The target is a DUF1878 domain-containing protein from Pueribacillus theae.

Target sequence: MTWKKRRGKIKMSSLQDKINMLEFHNHLLLKMIDGKKFPFYALIIQKGITKKEMDDVFTLCEEVNQRFEMQQENGLVDEKPLLLHFVGMLNPKLPVKETIIALYEQNYYPALMAKLVDMINKLE

Starting minibinder sequence: SFEGLSPGEKEEALRRIELKEDLAANREAKREFEFLYEAHRPEPGTEAGKEHEKALKQGIARFDRIERELLAAL

Predicted starting complex, target first:
Amino acid sequence: MTWKKRRGKIKMSSLQDKINMLEFHNHLLLKMIDGKKFPFYALIIQKGITKKEMDDVFTLCEEVNQRFEMQQENGLVDEKPLLLHFVGMLNPKLPVKETIIALYEQNYYPALMAKLVDMINKLE
Amino acid sequence: SFEGLSPGEKEEALRRIELKEDLAANREAKREFEFLYEAHRPEPGTEAGKEHEKALKQGIARFDRIERELLAAL
């Protein structure tokens, strides 16, 4: 945008060069990030997840977490349909187990994520 | 230049590569989902069994919709 406002000095090929440079810089920054501190954000960057797609992931997490808390409050025994719903609605670019662990490690819905990863680990 | 391709042709080639990668990811996610459905199947006739079937139908419909959209974009 600013390049266009500078009287059209920037061609479309020059804009693509700037995009390529930014992509390269993001790759370098990802290598510099200690993934143990921000594993979910690192996964989002690595998988090319957009802001809208990330917002959708958190909307799903919130929906699933509300169902999880209701089940815990009511003493319901079976979270298997909940796990299947989460996996079926999760963005397919995101690997299921890695995403759950990353969300847990960044302290997003930790009780839910701990339960989900436990159920996945029992599958062998 | 990229082996005689114009900037527009390079852009189209990259778009197709990304679409094919997304298609492969969606198909792999569907396979994993179907595996999880069978591995965690609750006792039939229970409320959990009904919820499990509902989750299956919703997930399959979504994977199939995404596949249709990706194939149409190719």

All structures and binding outcomes here are computational predictions, and none has been measured.

## Mutant 1

L36->F + E47->R + L56->Y + R62->N is predicted to strengthen binding greatly. On the binder's first helix, F36 keeps leucine's contacts with target V87 and L123 and also reaches L83, V96 and I120. On the second, N62 retains a hydrogen bond to the backbone of target G88 but loses arginine's bonds to M89 and L90, while R47 and Y56 only graze the target. Fuller hydrophobic packing by F36 is a plausible cause, though this mutant does not isolate it. The mutant becomes the template.

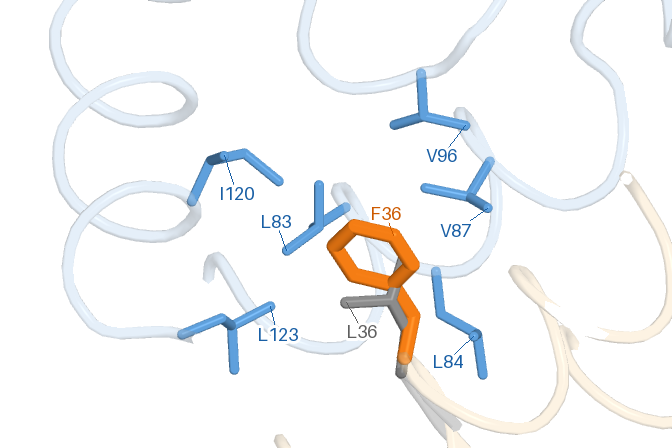
L36->F among target L83, L84, V87, V96, I120 and L123, with the old side chain gray, the new one orange and target residues blue. Dashes in these pictures mark polar contacts in a single prediction; a bond that most other predictions lack is treated as absent in the text.

## Mutant 2

N26->S + Y37->Q + A39->I + A55->L is a far poorer predicted binder and is discarded. Binder L55 adds contact with target P81 and S26 still meets target P92, but Q37 loses most of tyrosine's contact with target L84. Binder F36 also trades target V87 and I120 for L84, and binder F35 leaves target L123. That rearrangement may explain the loss.

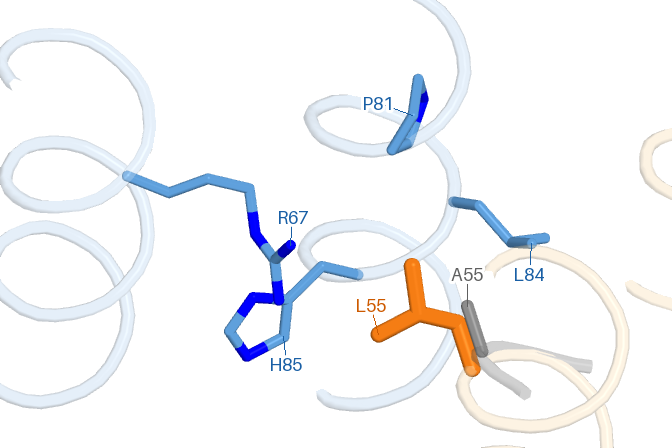
A55->L beside target R67, P81, L84 and H85.

## Mutant 3

E67->D is predicted to be harmless. Neither acid makes lasting contact with the target from this second-helix position, which probably explains the tolerance. Binder F35 loses contact with target L123 at no evident cost. With nothing gained, the template keeps E67.

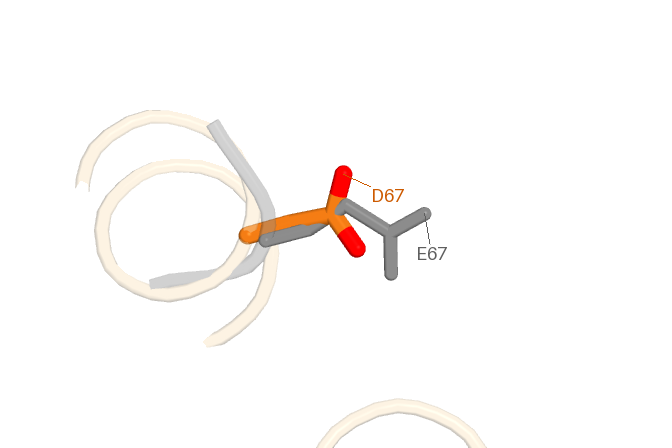
E67->D, with no target residue near enough to be shown.

## Mutant 4

A39->T is predicted to weaken binding sharply. Alanine, late in the first helix, brushes target L123, whereas threonine has no stable contact. As in mutant 2, binder F35 leaves target L123, and binder F36 exchanges target V87 and I120 for L84. Both mutants put a beta-branched residue at 39, suggesting that this shape disturbs the neighboring packing. A39 stays.

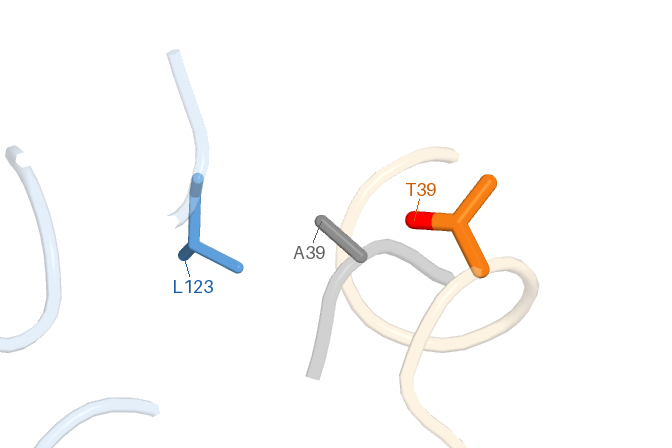
A39->T next to target L123.

## Mutant 5

H40->F gives a better predicted binder. Both rings sit at the end of the first helix against target K80, L83, M119 and L123, and binder A48 now also meets target P81. Since the ring's partners are unchanged, the gain probably comes from chemistry: phenylalanine suits leucine, methionine and the aliphatic stem of lysine better than polar histidine does. F40 joins the template.

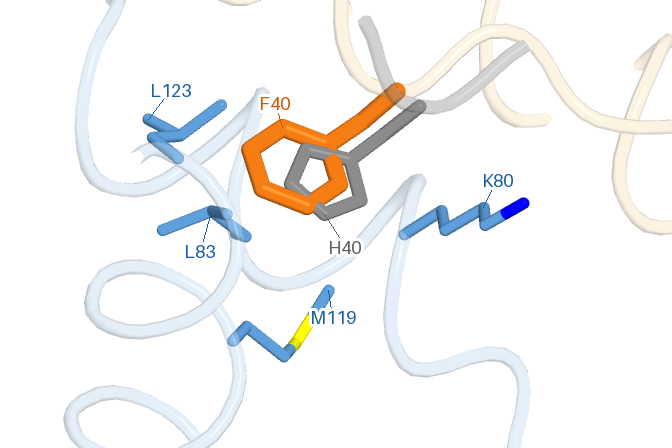
H40->F among target K80, L83, M119 and L123.

## Mutant 6

A29->W is predicted to be very harmful. Tryptophan still meets target P92 from the first helix, as alanine does, but binder N26 loses that proline and binder E32 loses target V96. The bulky indole may hold this stretch of helix away from the target. The template keeps alanine.

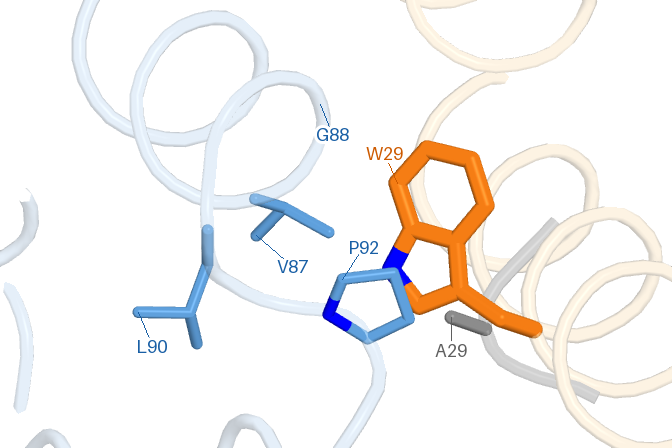
A29->W near target V87, G88, L90 and P92.

## Mutant 7

A25->F + F36->M + R47->K + H52->L is predicted to weaken binding and is set aside. Binder M36 gains target L84 but lacks the ring's reach to V96 and I120, and binder K47 gives up target L76 and D78. Binder L52 adds target K80 and P81, while F25, like alanine, only skims target P92. Reduced packing at 36 is a reasonable suspect, but the effects cannot be separated here.

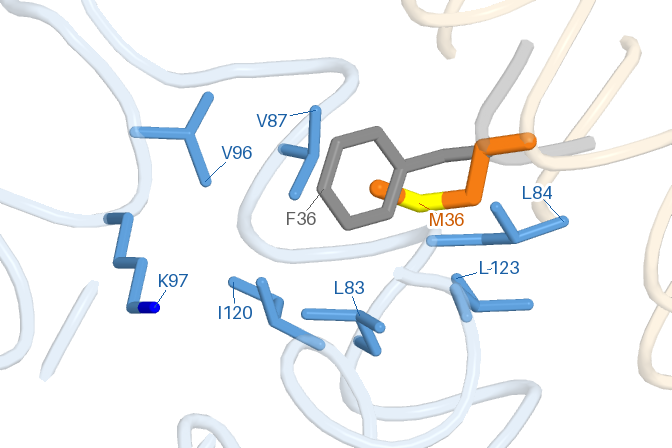
F36->M among target L83, L84, V87, V96, I120 and L123.

## Mutant 8

R47->E leaves predicted binding about the same. Arginine, early in the second helix, lies against target L76 and forms a salt bridge with D78; glutamate does neither. These contacts appear dispensable, and because this restores the starting residue, E47->R probably contributes little to mutant 1. The template retains R47.

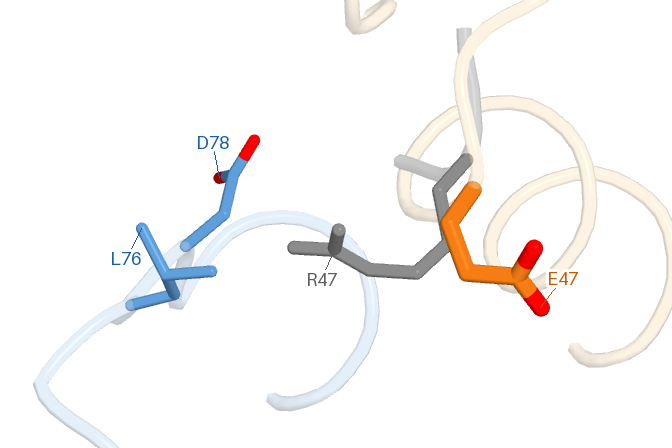
R47->E beside target L76 and D78.

## Mutant 9

N26->F + F35->L + N62->D + F63->Y makes a much poorer predicted binder and is dropped. In the template, N26 meets target P92, F35 meets target L123, and N62 and F63 both engage target G88. The mutant cannot be placed reliably on the target, so its contacts offer no explanation and no substitution can be singled out.

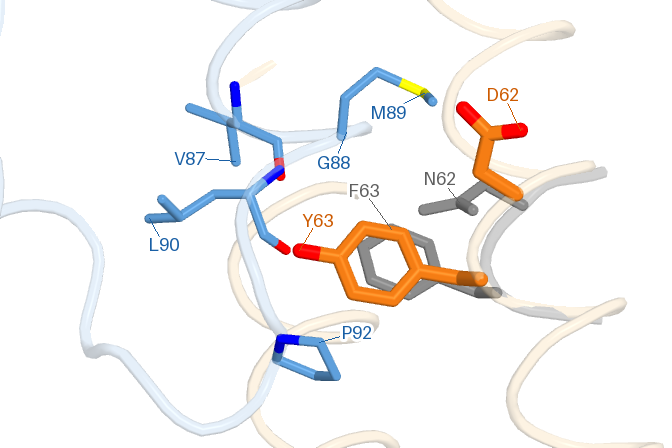
N62->D + F63->Y overlaid on the template's pose, near target V87, G88, M89, L90 and P92.

## Mutant 10

F33->E is predicted to weaken binding severely. From the first helix, phenylalanine covers target L84, V87 and G88, while the glutamate mutant has no dependable bound model. The likely reason is that a charged side chain is costly to bury on this nonpolar patch and cannot replace the ring's broad face. F33 is kept.

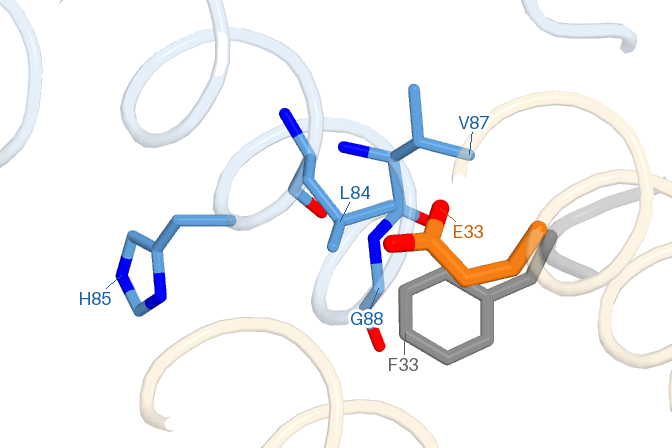
F33->E overlaid on the template's pose, beside target L84, H85, V87 and G88.

## Mutant 11

On its own, N62->D is predicted to be highly harmful. Asparagine hydrogen-bonds to the backbone of target G88 and rests against M89; aspartate loses both, and more distant contacts with target P92, K80 and D78 also suffer. The side chains are similar in size, so the missing hydrogen-bond donor and added negative charge are the likely causes. This substitution could suffice to explain mutant 9. N62 remains.

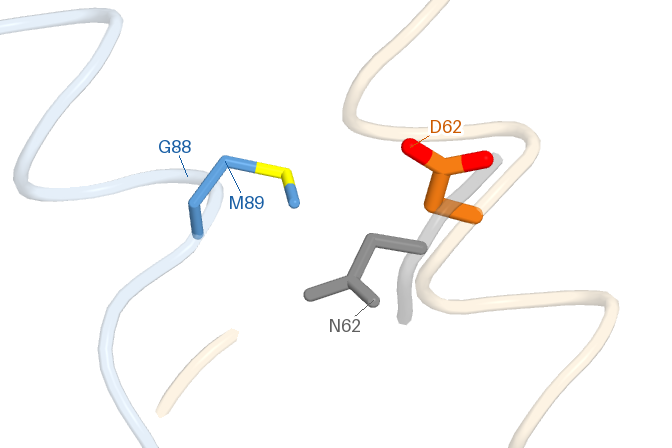
N62->D next to target G88 and M89.

## Mutant 12

D22->E makes no appreciable difference to predicted binding. On the first helix, aspartate forms a salt bridge with target K93, whereas the longer glutamate simply lies against it. The bridge seems to contribute little, as is common where water competes for charged groups. The template is unchanged.

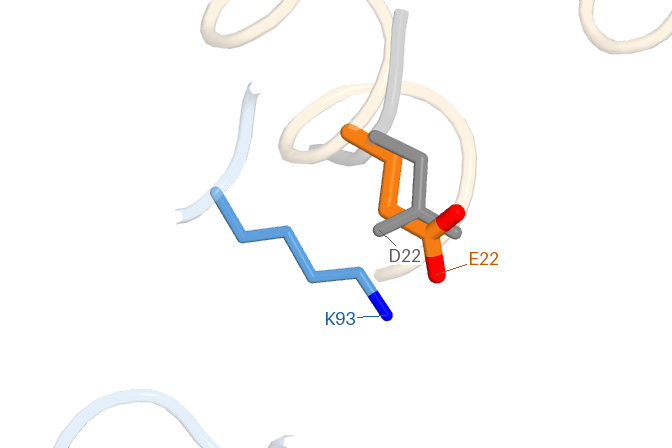
D22->E beside target K93.

## Mutant 13

With N62->I, the design is a far poorer predicted binder, so asparagine stays. No trustworthy bound arrangement emerges. Isoleucine's branched, nonpolar side chain cannot reproduce asparagine's hydrogen bond to target G88, which fits the idea that this position needs a donor, even with the target's hydrophobic M89 alongside.

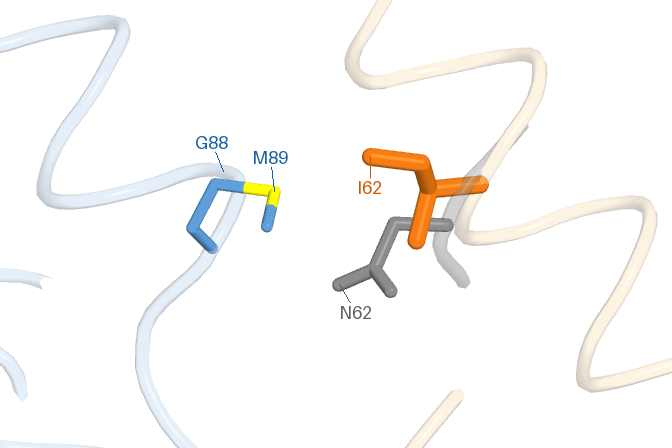
N62->I near target G88 and M89.

## Mutant 14

R47->W is predicted to be harmless but brings no gain, and it is not adopted. Tryptophan lies against target Q71, L76 and D78, replacing arginine's salt bridge with broader contact. Tolerance of both an acid and a large aromatic suggests that this position matters little.

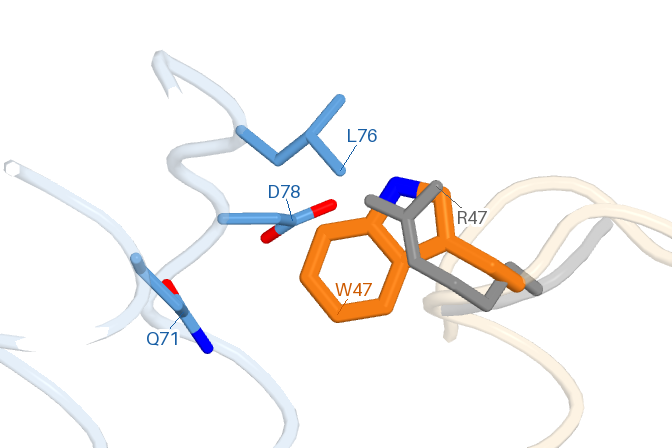
R47->W against target Q71, L76 and D78.

## Mutant 15

Y37->F + R41->I + N62->Y + I66->L is predicted to weaken binding greatly and is rejected. Binder F37 gains target V87, but loop residue I41 loses a glancing contact with target K80. Binder Y62 lacks the hydrogen bond to target G88, and both it and L66 merely brush target P92. The binder shifts, taking its F33 off target L84 and V87. Losing N62 may contribute, given the single substitutions there.

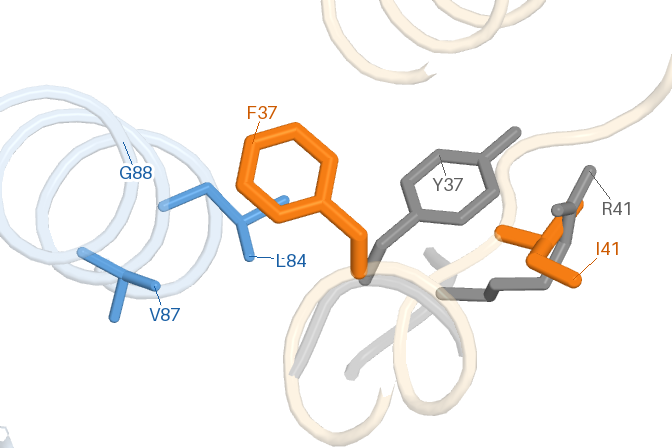
Y37->F + R41->I, shown with target L84, V87 and G88.

## Mutant 16

R47->K is an equally good predicted binder, near enough, and R47 stays. Lysine preserves the positive charge but holds neither target L76 nor D78. This again suggests those contacts are optional, and points to the other substitutions as the source of mutant 7's loss.

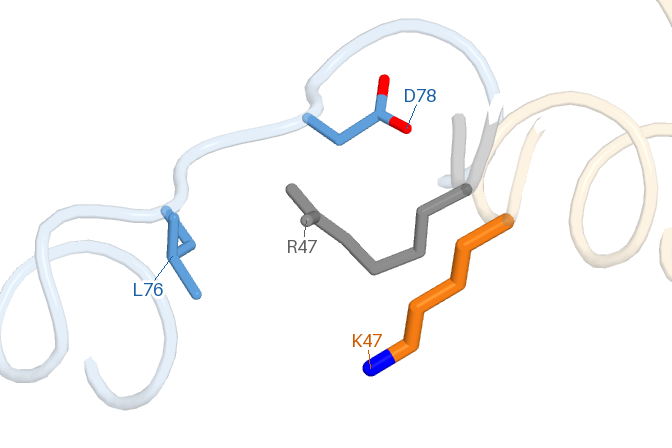
R47->K near target L76 and D78.

## Mutant 17

P7->I + Y37->R + F40->D + A55->G is predicted to be very harmful and is not carried forward. The template's P7 has no stable target contact, but its Y37 and A55 both meet target L84, and its F40 sits against target L83, M119 and L123. The mutant's placement is too uncertain to assign contacts. Charges on this hydrophobic face and a helix-destabilizing glycine could each contribute.

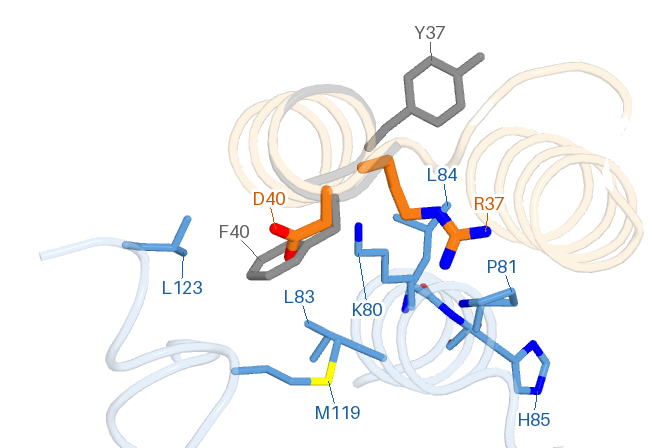
F40->D + Y37->R overlaid on the template's pose, with target residues including K80, L83, L84, M119 and L123.

## Mutant 18

A29->Q + E32->K + F36->Q + F40->L yields a much poorer predicted binder, and the template stands. Binder Q29 and L40 keep their predecessors' partners, but K32 loses target V96. Binder Q36 retains only target L123, giving up L83, V87, V96 and I120. A polar amide in place of that ring plausibly accounts for much of the loss, although it is not tested alone.

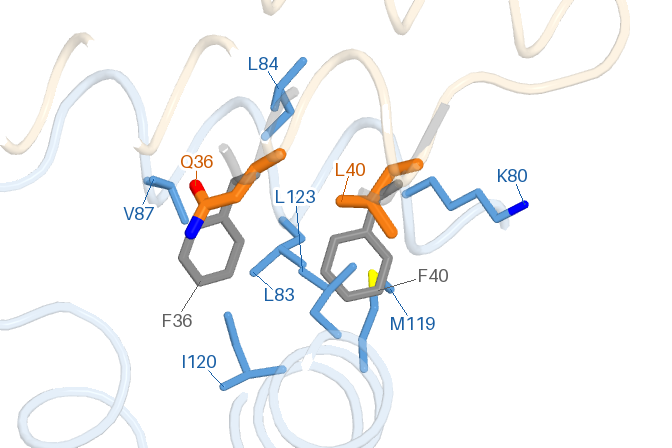
F36->Q + F40->L among target K80, L83, L84, V87, M119, I120 and L123.

## Mutant 19

A55->F is predicted neither to strengthen nor to weaken binding noticeably. On the second helix, phenylalanine keeps alanine's contacts with target L84 and H85 and adds R67 and P81, while binder Q58 gains target M89. There appears to be room for a ring, but the added contact brings no predicted benefit. A55 is retained.

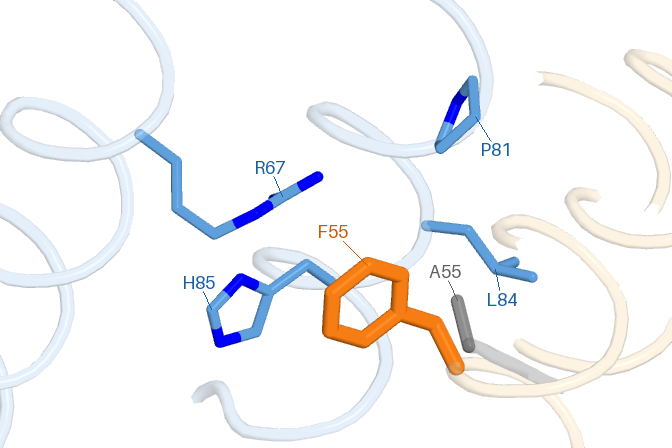
A55->F against target R67, P81, L84 and H85.

## What the predictions favor

The best design overall is mutant 5, which carries L36->F + H40->F + E47->R + L56->Y + R62->N and is a far better predicted binder than the start.

Final sequence: SFEGLSPGEKEEALRRIELKEDLAANREAKREFEFFYEAFRPEPGTRAGKEHEKAYKQGIANFDRIERELLAAL

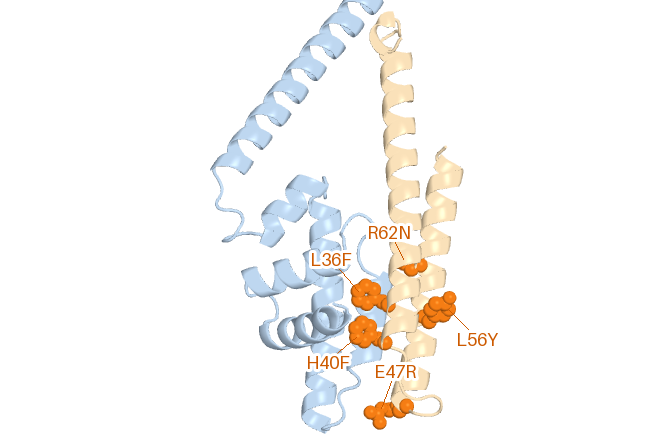
The final complex, with the target pale blue, the binder pale orange and side chains that differ from the start as orange spheres.

The predictions favor phenylalanines at binder positions 33, 36 and 40, covering the hydrophobic surface formed by target L83, L84, V87, V96, M119, I120 and L123. Single substitutions support F33 and F40, while the case for F36 rests on combined ones. At binder position 62 they favor asparagine, apparently as a hydrogen-bond donor to the backbone of target G88, and at 29 and 39 they favor small alanines.

Binder positions 22, 47, 55 and 67 tolerate the single substitutions tried, with no predicted reward for extra contact or salt bridges. The changes to avoid are charged or polar residues at the three aromatic positions, a bulky ring at 29, beta-branching at 39, and replacements at 62 that give up the backbone hydrogen bond.